Editing an antibody Fv against a cyanobacterial phosphatase

The target was a protein tyrosine phosphatase from Cyanophyceae, the cyanobacteria. The site combined a largely hydrophobic helical stretch with a neighbouring loop and strand, with acidic residues scattered among them.

Target sequence: MKRVMFVCKQNSARSQMAEGFTRALGGRSIEVTSSGLQSSFVQPLAIAVMAEVGIDISGQTSKPLSDFQPENFDIVISLCGCGVNLPESWLLRDIFEDWQLDDPAGQPIETFRRVRDEIKARVSALVSTHAPGDEEKSPPGSGPVQTAIV

Starting Fv: VH: EVQLVESGGGLVQPGGSLRLSCAASGFFFEYFEMNWVRQAPGKGLEWVGEIDSPKNGYTTHYAESVKGRFTISRDDSKNSLYLQMNSLKTEDTAVYYCARAKDVTIGDEEYPIRLVPWGQGTTVTVSS VL: DIVMTQTPLSLSVTPGQPASISCKSSQSLLHSNGHTYLNWVLQKPGQSPQRLIYEVSKRDSGVPDRFSGSGSGTDFTLKISRVEAEDVGVYYCMQSLEYLTFGQGTKLEIK

Predicted starting complex, target first:
């Protein structure tokens, strides 16, 4: 089981939507939460656009990254280009990525939808890569794929 | 918890060879770069060299004082780092530490994180 | 190679008093990403080295706030606001911009 942390500046929109998609798509093989460099509130437009795609995030909360211990996570995703402002202990997790997505806060709902759809695509790829290796192994890619995992 | 444990130190004559090992645990070794640093008795710290992750093709770099005599290698399936030391000199007498590093990509920039954590060290003595 | 020069090389301090260690680099440690790659490493007696400070002023986890780093470009300082007995050891500055180079070390002792 992989443990995933999504971080953005205020844990109000991007990281909340990423948490929602990951919880919906990751099943029991991925444990997910989200946080921010500062805590705030979940943006109502984020709730609305996620509801449009059948995912209810209204029960999620905005939480500061400082409430969490980095060693409890395997994968850390910064959504905001703010990886340069994370404590180094978070950058040292086994997998770190920075997706550098536009901040939809304060923007029209169409911006929330565009950012939501980009997050869905990236979370889908993340989940595909880290889904439990049950029997059907990932197809071998050319040389660099995970077929040599032993 | 992240642990690094060096082994393979000992007494060796000048001109001899020795191979050090560093066993890693508590992290996915293949995502990290690894370094060797040494400390001669009563002296300061001296960087020996590095080996990059598989992503960067296992590229190695060495301090001038050891270039051509020392070889760094790694076995990611065993979570192990190695230092092969040949043509040893008395000035190679030191405690040898392994230490973990990582290059993190953010946007188009790389952010080097260096030497967290260090191992406990293994002692190499080169004398006749 | 980037040369790191520390002063003083030895420092004897009464407990509770401040201490200050200077480190100078032969070239700027500012990276194009806007970060400055100057680190402080402590080796306590009989122990392996451990990093205290990274990026000039950022404390590693578990490092007391009496340790503070400052500086820019080529000139850096580590300060200990109130030295305690557990602070004895050798302090090294280390640049991590271009491979790694260490200062000569500053031995901190208690009077």
């Amino acid at each position: 089981m992989k443990r995933v942390m999504f971080v953005c500046k205020q844990n109000s929109a991007r990281s909340q939507m990423a948490e929602g998609f990951t919880r919906a798509l990751g099943g029991r093989s991925i444990e997910v939460t989200s946080s921010g460099l500062q805590s705030s509130f979940v943006q109502p437009l984020a709730i609305a656009v996620m509801a449009e795609v059948g995912i209810d995030i209204s029960g999620q909360t905005s939480k500061p990254l400082s409430d969490f211990q980095p060693e409890n996570f395997d994968i850390v995703i910064s959504l905001c280009g703010c990886g340069v402002n994370l404590p180094e202990s978070w950058l040292l997790r086994d997998i770190f990525e920075d997706w550098q997505l536009d901040d939809p806060a304060g923007q029209p709902i169409e911006t929330f939808r565009r950012v939501r759809d980009e997050i869905k695509a990236r979370v889908s790829a993340l989940v595909s890569t880290h889904a439990p290796g049950d029997e059907e192994k990932s197809p071998p890619g050319s040389g660099p794929v995970q077929t040599a995992i032993v | 918890e992240v642990q690094l444990v060096e082994s393979g130190g000992g007494l060796v004559q000048p001109g001899g060879s020795l191979r050090l090992s560093c066993a890693a645990s508590g992290f996915f070794f293949e995502y990290f770069e690894m370094n060797w640093v040494r400390q001669a008795p009563g002296k300061g710290l001296e960087w020996v060299g590095e080996i990059d992750s598989p992503k960067n093709g296992y590229t190695t770099h060495y301090a001038e004082s050891v270039k051509g005599r020392f070889t760094i290698s790694r076995d990611d399936s065993k979570n192990s780092l190695y230092l092969q030391m040949n043509s040893l000199k008395t000035e190679d007498t030191a405690v040898y530490y392994c230490a973990r590093a990582k290059d993190v990509t953010i946007g188009d920039e790389e952010y080097p994180i260096r030497l967290v954590p260090w191992g406990q060290g293994t002692t190499v003595t080169v004398s006749s | 190679d980037i040369v790191m020069t520390q002063t003083p090389l030895s420092l004897s301090v009464t407990p509770g008093q401040p201490a200050s260690i200077s480190c100078k680099s032969s070239q700027s440690l500012l990276h194009s990403n806007g970060h400055t790659y100057l680190n402080w490493v402590l080796q306590k007696p009989g122990q392996s080295p451990q990093r205290l400070i990274y990026e000039v002023s950022k404390r590693d986890s578990g490092v007391p706030d009496r340790f503070s780093g400052s500086g820019s470009g080529t000139d850096f300082t580590l300060k200990i606001s109130r030295v305690e007995a557990e602070d004895v050891g050798v302090y090294y500055c280390m640049q991590s911009l271009e491979y790694l180079t260490f200062g000569q070390g500053t031995k901190l002792e208690i009077k």

Numbering runs sequentially along each chain. Antibody residues are marked VH or VL, and all others belong to the target. Every structure and binding effect here was computed, and none was measured.

In the starting model, CDR-H1 sat against Leu92, Asp94 and Ile95, while CDR-H3 covered the patch around Val84, Leu91, Leu92 and Phe96. VL Arg51 formed a salt bridge with Glu88. This Fv served as the first running best.

Design 1. When it came to VH Ile113 to Arg, predicted binding got far worse. The isoleucine, in CDR-H3, had rested against Glu88, Leu91 and Leu92, and the variant had no reliable bound pose. Burying a charge beside the leucines probably cost more than Glu88 could repay, and the edit was dropped.

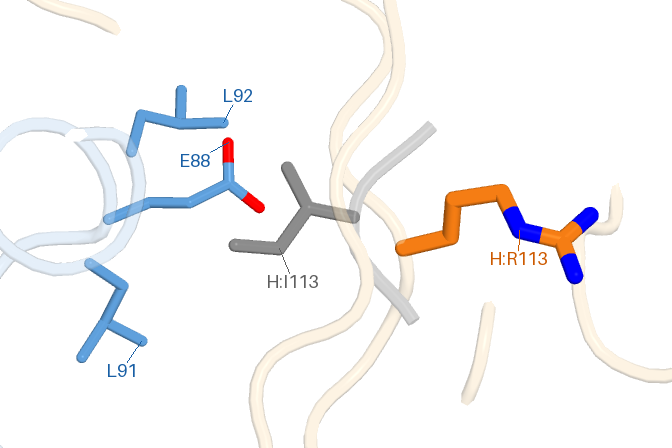
VH Ile113 to Arg on the earlier pose, with the old side chain gray, the new one orange, and target residues Glu88, Leu91 and Leu92 blue. These views use one predicted model apiece and draw its polar contacts as dashes; a bond that most other predictions lack is treated as absent in the text.

Design 2. The predicted effect of VH Ile106 to Thr, judged against the running best, was a large reduction in binding. This CDR-H3 isoleucine had touched Gly83, Val84, Phe96 and Asp98. Threonine keeps the branched shape but is smaller and polar, so it likely covered that surface poorly. The complex became uncertain, and isoleucine stayed.

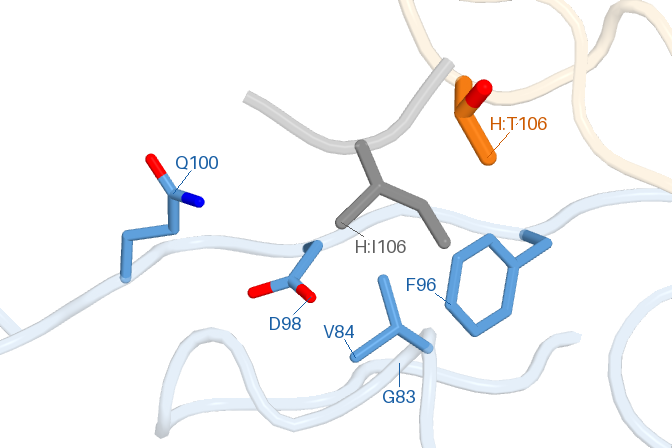
VH Ile106 to Thr on the earlier pose, beside Gly83, Val84, Phe96 and Asp98.

Design 3. Next came VH Tyr31 to Arg with VH Ile106 to His, and predicted affinity worsened. The tyrosine, in CDR-H1, had leaned on Asp94 and Ile95. Both edits made a packing residue more polar, but without a trustworthy pose or separate tests, neither could be singled out. Both were discarded.

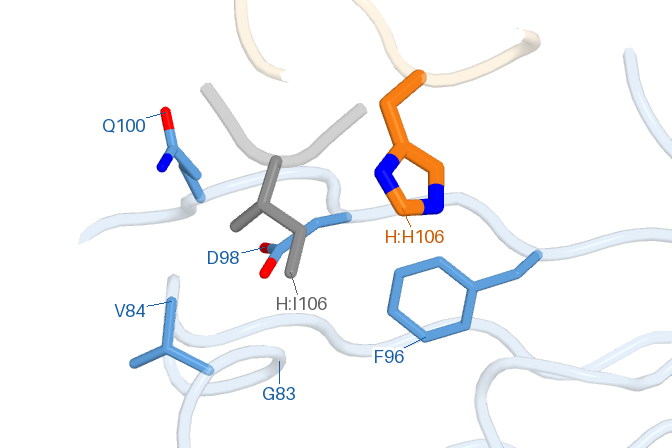
VH Ile106 to His on the earlier pose, near Gly83, Val84, Phe96 and Asp98.

Design 4. With VH Asp108 to Gly and VH Pro112 to Met, modelled binding got better. Neither original CDR-H3 residue had steady contact with the target, nor did the methionine. The backbone of VH Gly108, however, now hydrogen-bonded to Gln100, and that of VH Gly107 to Asp98. VH Ile106 traded Phe96 and Asp98 for Leu91, and VH Tyr111 gained a hydrogen bond to Glu88. The loop seemed to have resettled, though either edit could have been responsible. The pair became part of the running best.

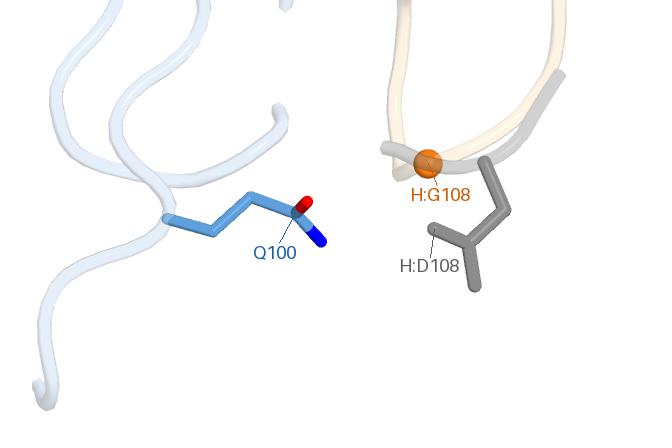
VH Asp108 to Gly, next to Gln100.

Design 5. The computed effect of VH Gly107 to Leu on binding was about neutral. Leucine kept the backbone bond to Asp98 and added packing against Gly81 and Gln100, but VH Gly108 lost its bond to Gln100. Gain and loss may have cancelled, and the edit was not kept.

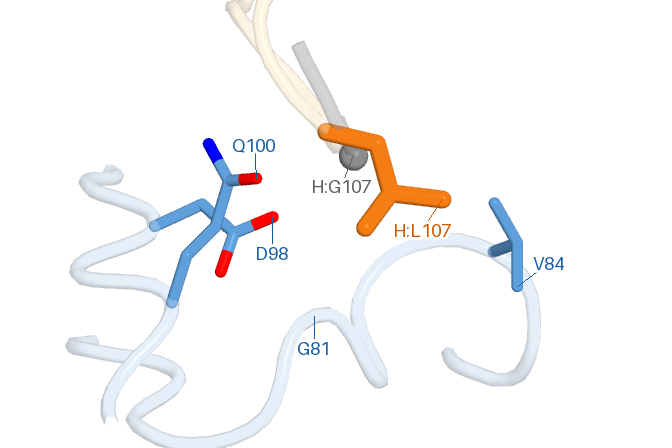
VH Gly107 to Leu, among Gly81, Val84, Asp98 and Gln100.

Design 6. VH Phe29 to Leu followed, and predicted affinity improved greatly. Neither side chain held a steady target contact, so direct contacts did not explain the result. Nearby, VH Gly26 gained a backbone hydrogen bond with Pro140 and VH Phe28 met Lys137 and Ser138, while VH Tyr111 and VL Tyr54 lost hydrogen bonds to Glu88. Perhaps the smaller residue let CDR-H1 sit differently. The edit was carried forward.

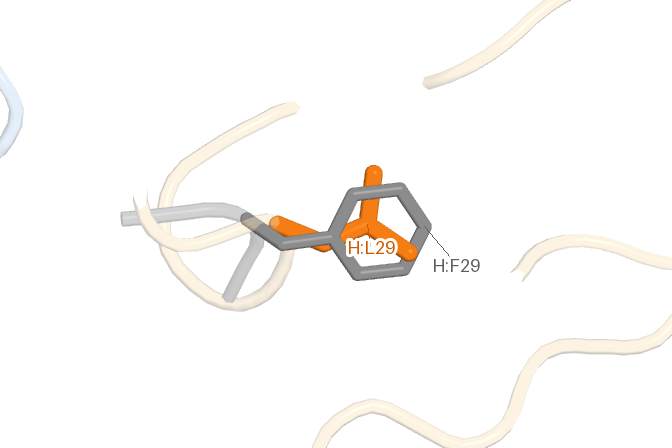
VH Phe29 to Leu, with the old binder laid onto the new pose and no target residue close enough to draw.

Design 7. As for VH Tyr111 to Asp, predicted binding got far worse. The CDR-H3 tyrosine had been lying against Leu91, and no dependable pose emerged without it. Aspartate removed the ring and brought negative charge toward Glu88, either of which could have hurt. Tyrosine was retained.

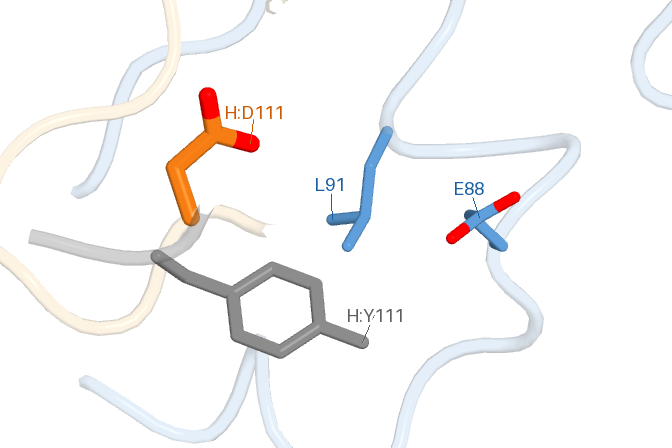
VH Tyr111 to Asp on the earlier pose, with Glu88 and Leu91.

Design 8. Judged against the running best, VH Gly26 to Thr with VH Gly108 to Ser reduced predicted binding. The threonine preserved the CDR-H1 backbone bond with Pro140, whereas the serine only grazed Gln100, where glycine had made a hydrogen bond. VH Tyr111 regained its bond to Glu88. The contacts cast suspicion on serine without isolating it, and neither edit was kept.

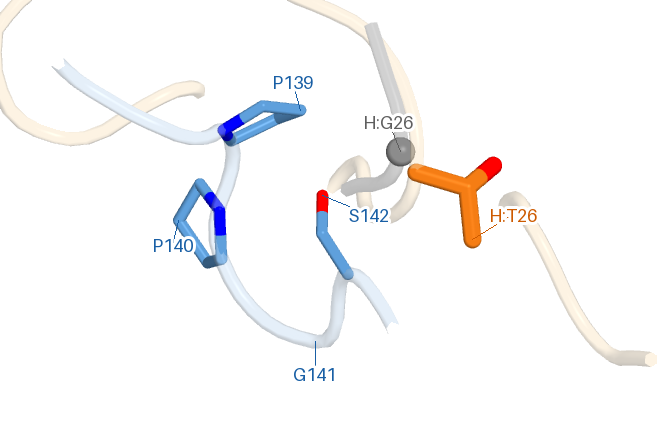
VH Gly26 to Thr, alongside Pro139, Pro140, Gly141 and Ser142.

Design 9. The edit was VH Tyr31 to Asn, and predicted affinity was roughly maintained. Asparagine gave up Ile95 but stayed against Asp94 and hydrogen-bonded to it, while VH Tyr111 re-engaged Glu88. These contacts plausibly made up for the missing ring. The running best kept its tyrosine.

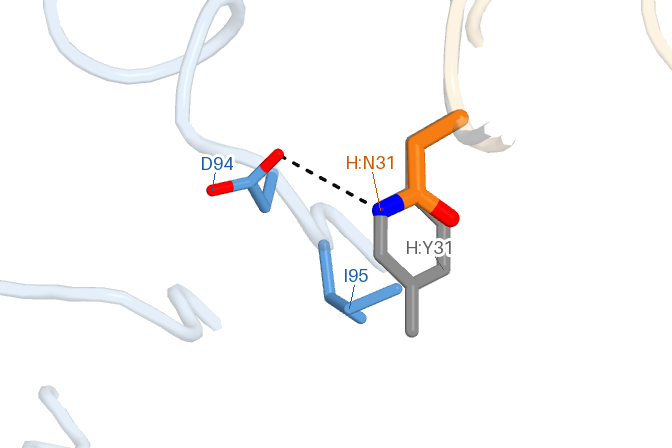
VH Tyr31 to Asn, beside Asp94 and Ile95.

Design 10. When it came to VH Phe28 to His, modelled binding got better. Histidine kept phenylalanine's packing and backbone bond with Asp94 and added a side-chain hydrogen bond to it. A ring that can donate a hydrogen bond likely suited this acidic neighbour. The antibody's contacts with Lys137 through Pro140 fell away, suggesting they were dispensable. This design became the running best.

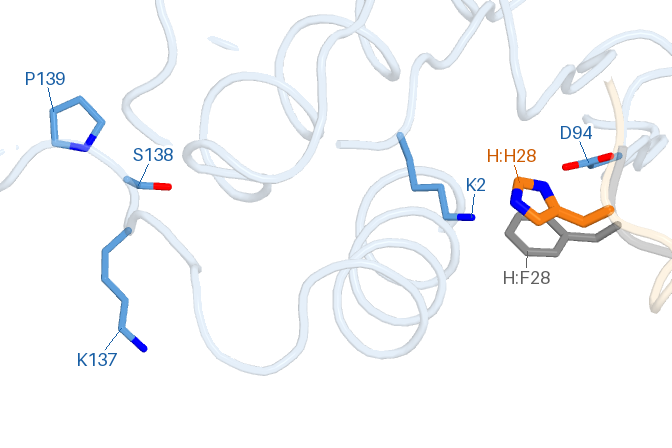
VH Phe28 to His, with Lys2, Asp94, Lys137, Ser138 and Pro139.

Design 11. The effect of VH Ile106 to Gln was a large reduction in predicted binding. Isoleucine had by now nestled against Gly83, Val84 and Leu91, and the glutamine variant could not be placed with confidence. As with threonine, a polar group seemed ill suited to this hydrophobic spot, and the edit was dropped.

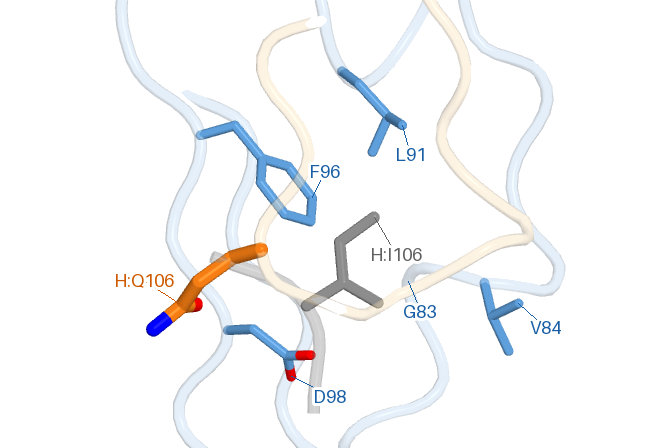
VH Ile106 to Gln on the earlier pose, near Gly83, Val84 and Leu91.

Design 12. VH Tyr31 to Thr came together with VH Tyr111 to Arg, and computed affinity worsened. Threonine hydrogen-bonded to the Asp94 backbone but lost Ile95, while arginine left Leu91 and only brushed Val84. VH Lys102 also lost its bond to the Asp94 backbone, and VH Val116 came off Leu92. Thinner hydrophobic packing was a likely cause, though each edit's share was unclear. Both were set aside.

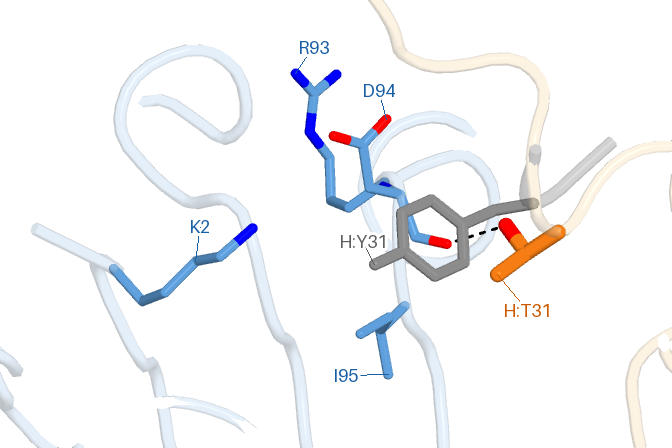
VH Tyr31 to Thr, with Lys2, Arg93, Asp94 and Ile95.

Design 13. With VH Tyr31 to Gln, predicted binding got worse. Glutamine still touched Asp94, but it lost Ile95 without making the hydrogen bond that asparagine had, and a renewed bond from VH Tyr111 to Glu88 did not compensate. Its extra length may have misplaced the amide, although asparagine had been tested before VH His28 was present. Tyrosine stayed.

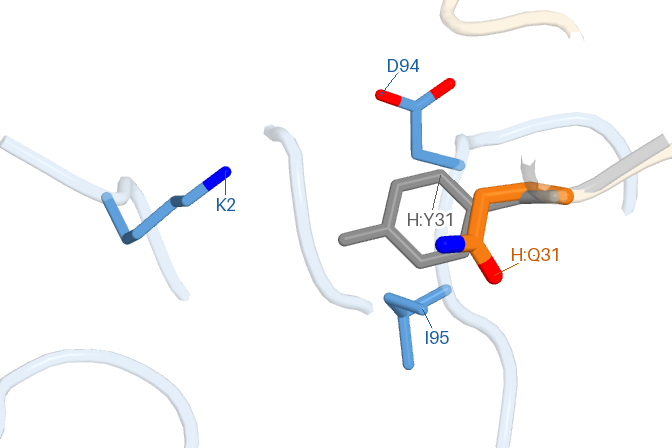
VH Tyr31 to Gln, near Lys2, Asp94 and Ile95.

Design 14. Against the running best, the effect of VH Gly108 to Tyr was a steep fall in predicted binding. Glycine had offered its backbone to Gln100, and the tyrosine variant found no convincing pose. The ring may have crowded the loop or disfavoured a bend that glycine adopts easily. The edit was discarded.

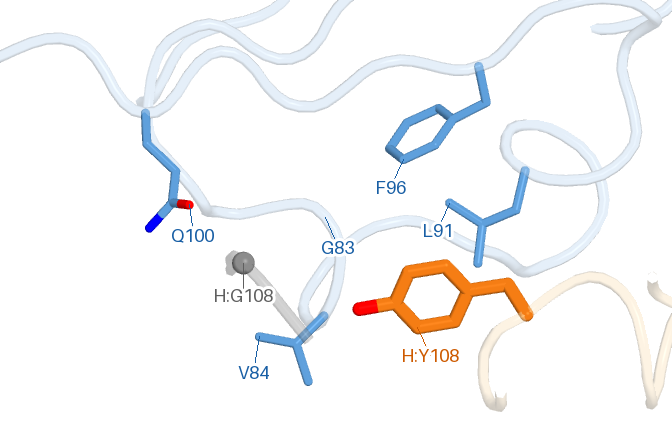
VH Gly108 to Tyr on the earlier pose, with Gly83, Val84, Leu91, Phe96 and Gln100.

Design 15. Next was VH Val104 to Leu, and expected affinity held about level. The longer CDR-H3 side chain kept valine's contact with Phe96 and also reached Leu91. There seemed to be room for another carbon but little reward for it, so valine remained.

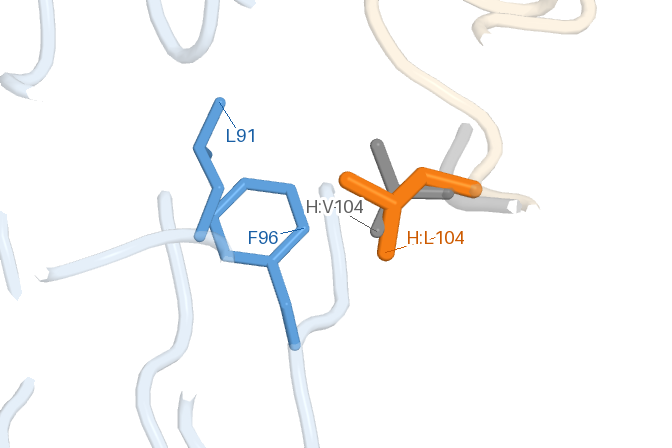
VH Val104 to Leu, beside Leu91 and Phe96.

Design 16. As for VH Gly108 to Leu, modelled binding got far worse. Replacing the glycine that bonded to Gln100 again left the pose uncertain. With aliphatic and aromatic residues both faring badly, bulk or lost backbone freedom was the likely problem. Glycine was kept.

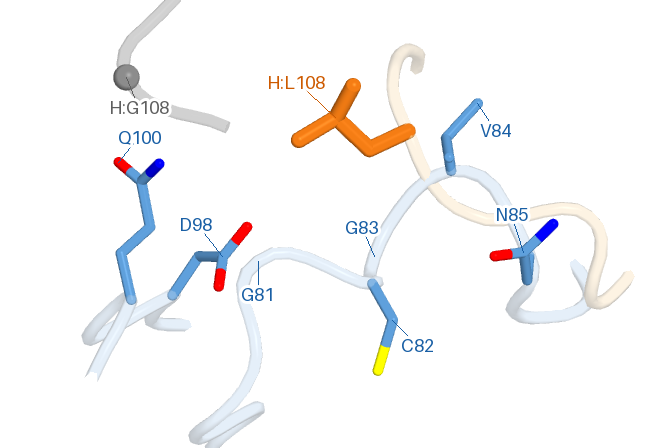
VH Gly108 to Leu on the earlier pose, near Gly81 through Asn85, Asp98 and Gln100.

The best overall was design 10, carrying VH Phe28 to His, VH Phe29 to Leu, VH Asp108 to Gly and VH Pro112 to Met. It was predicted to bind far better than the start, with a confidently modelled interface.

Final Fv: VH: EVQLVESGGGLVQPGGSLRLSCAASGFHLEYFEMNWVRQAPGKGLEWVGEIDSPKNGYTTHYAESVKGRFTISRDDSKNSLYLQMNSLKTEDTAVYYCARAKDVTIGGEEYMIRLVPWGQGTTVTVSS VL: DIVMTQTPLSLSVTPGQPASISCKSSQSLLHSNGHTYLNWVLQKPGQSPQRLIYEVSKRDSGVPDRFSGSGSGTDFTLKISRVEAEDVGVYYCMQSLEYLTFGQGTKLEIK

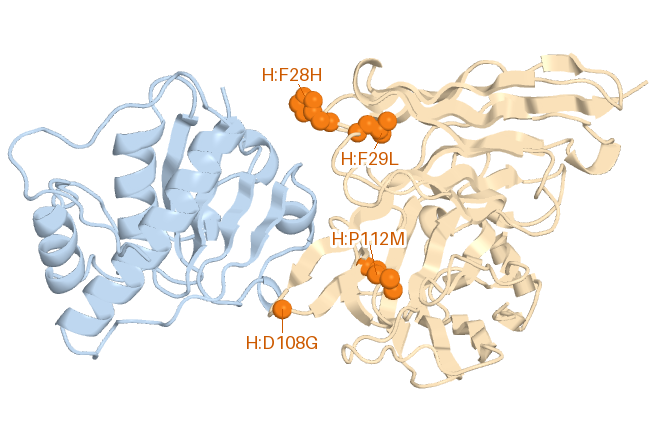
The final complex, with the target pale blue, the binder pale orange and the side chains that differ from the start as orange spheres.

The predictions favoured a hydrophobic CDR-H3 face over Val84, Leu91, Leu92 and Phe96. It rested on VH Ile106, VH Tyr111 and VH Ile113, with VH Val116 alongside and either valine or leucine at VH position 104. Around it, VH Lys102 hydrogen-bonded to the target's backbone and VL Arg51 paired with Glu88, though neither was varied. The backbone at VH positions 107 and 108 engaged Asp98 and Gln100, with glycine favoured at the latter.

In CDR-H1, the predictions preferred VH His28 against Asp94, VH Leu29 away from the interface, and tyrosine or asparagine over glutamine at VH position 31. They weighed most heavily against polar residues at VH position 106, bulky ones at VH position 108, aspartate at VH position 111 and arginine at VH position 113. Despite the site's acidic residues, every design that added an arginine was predicted to bind worse.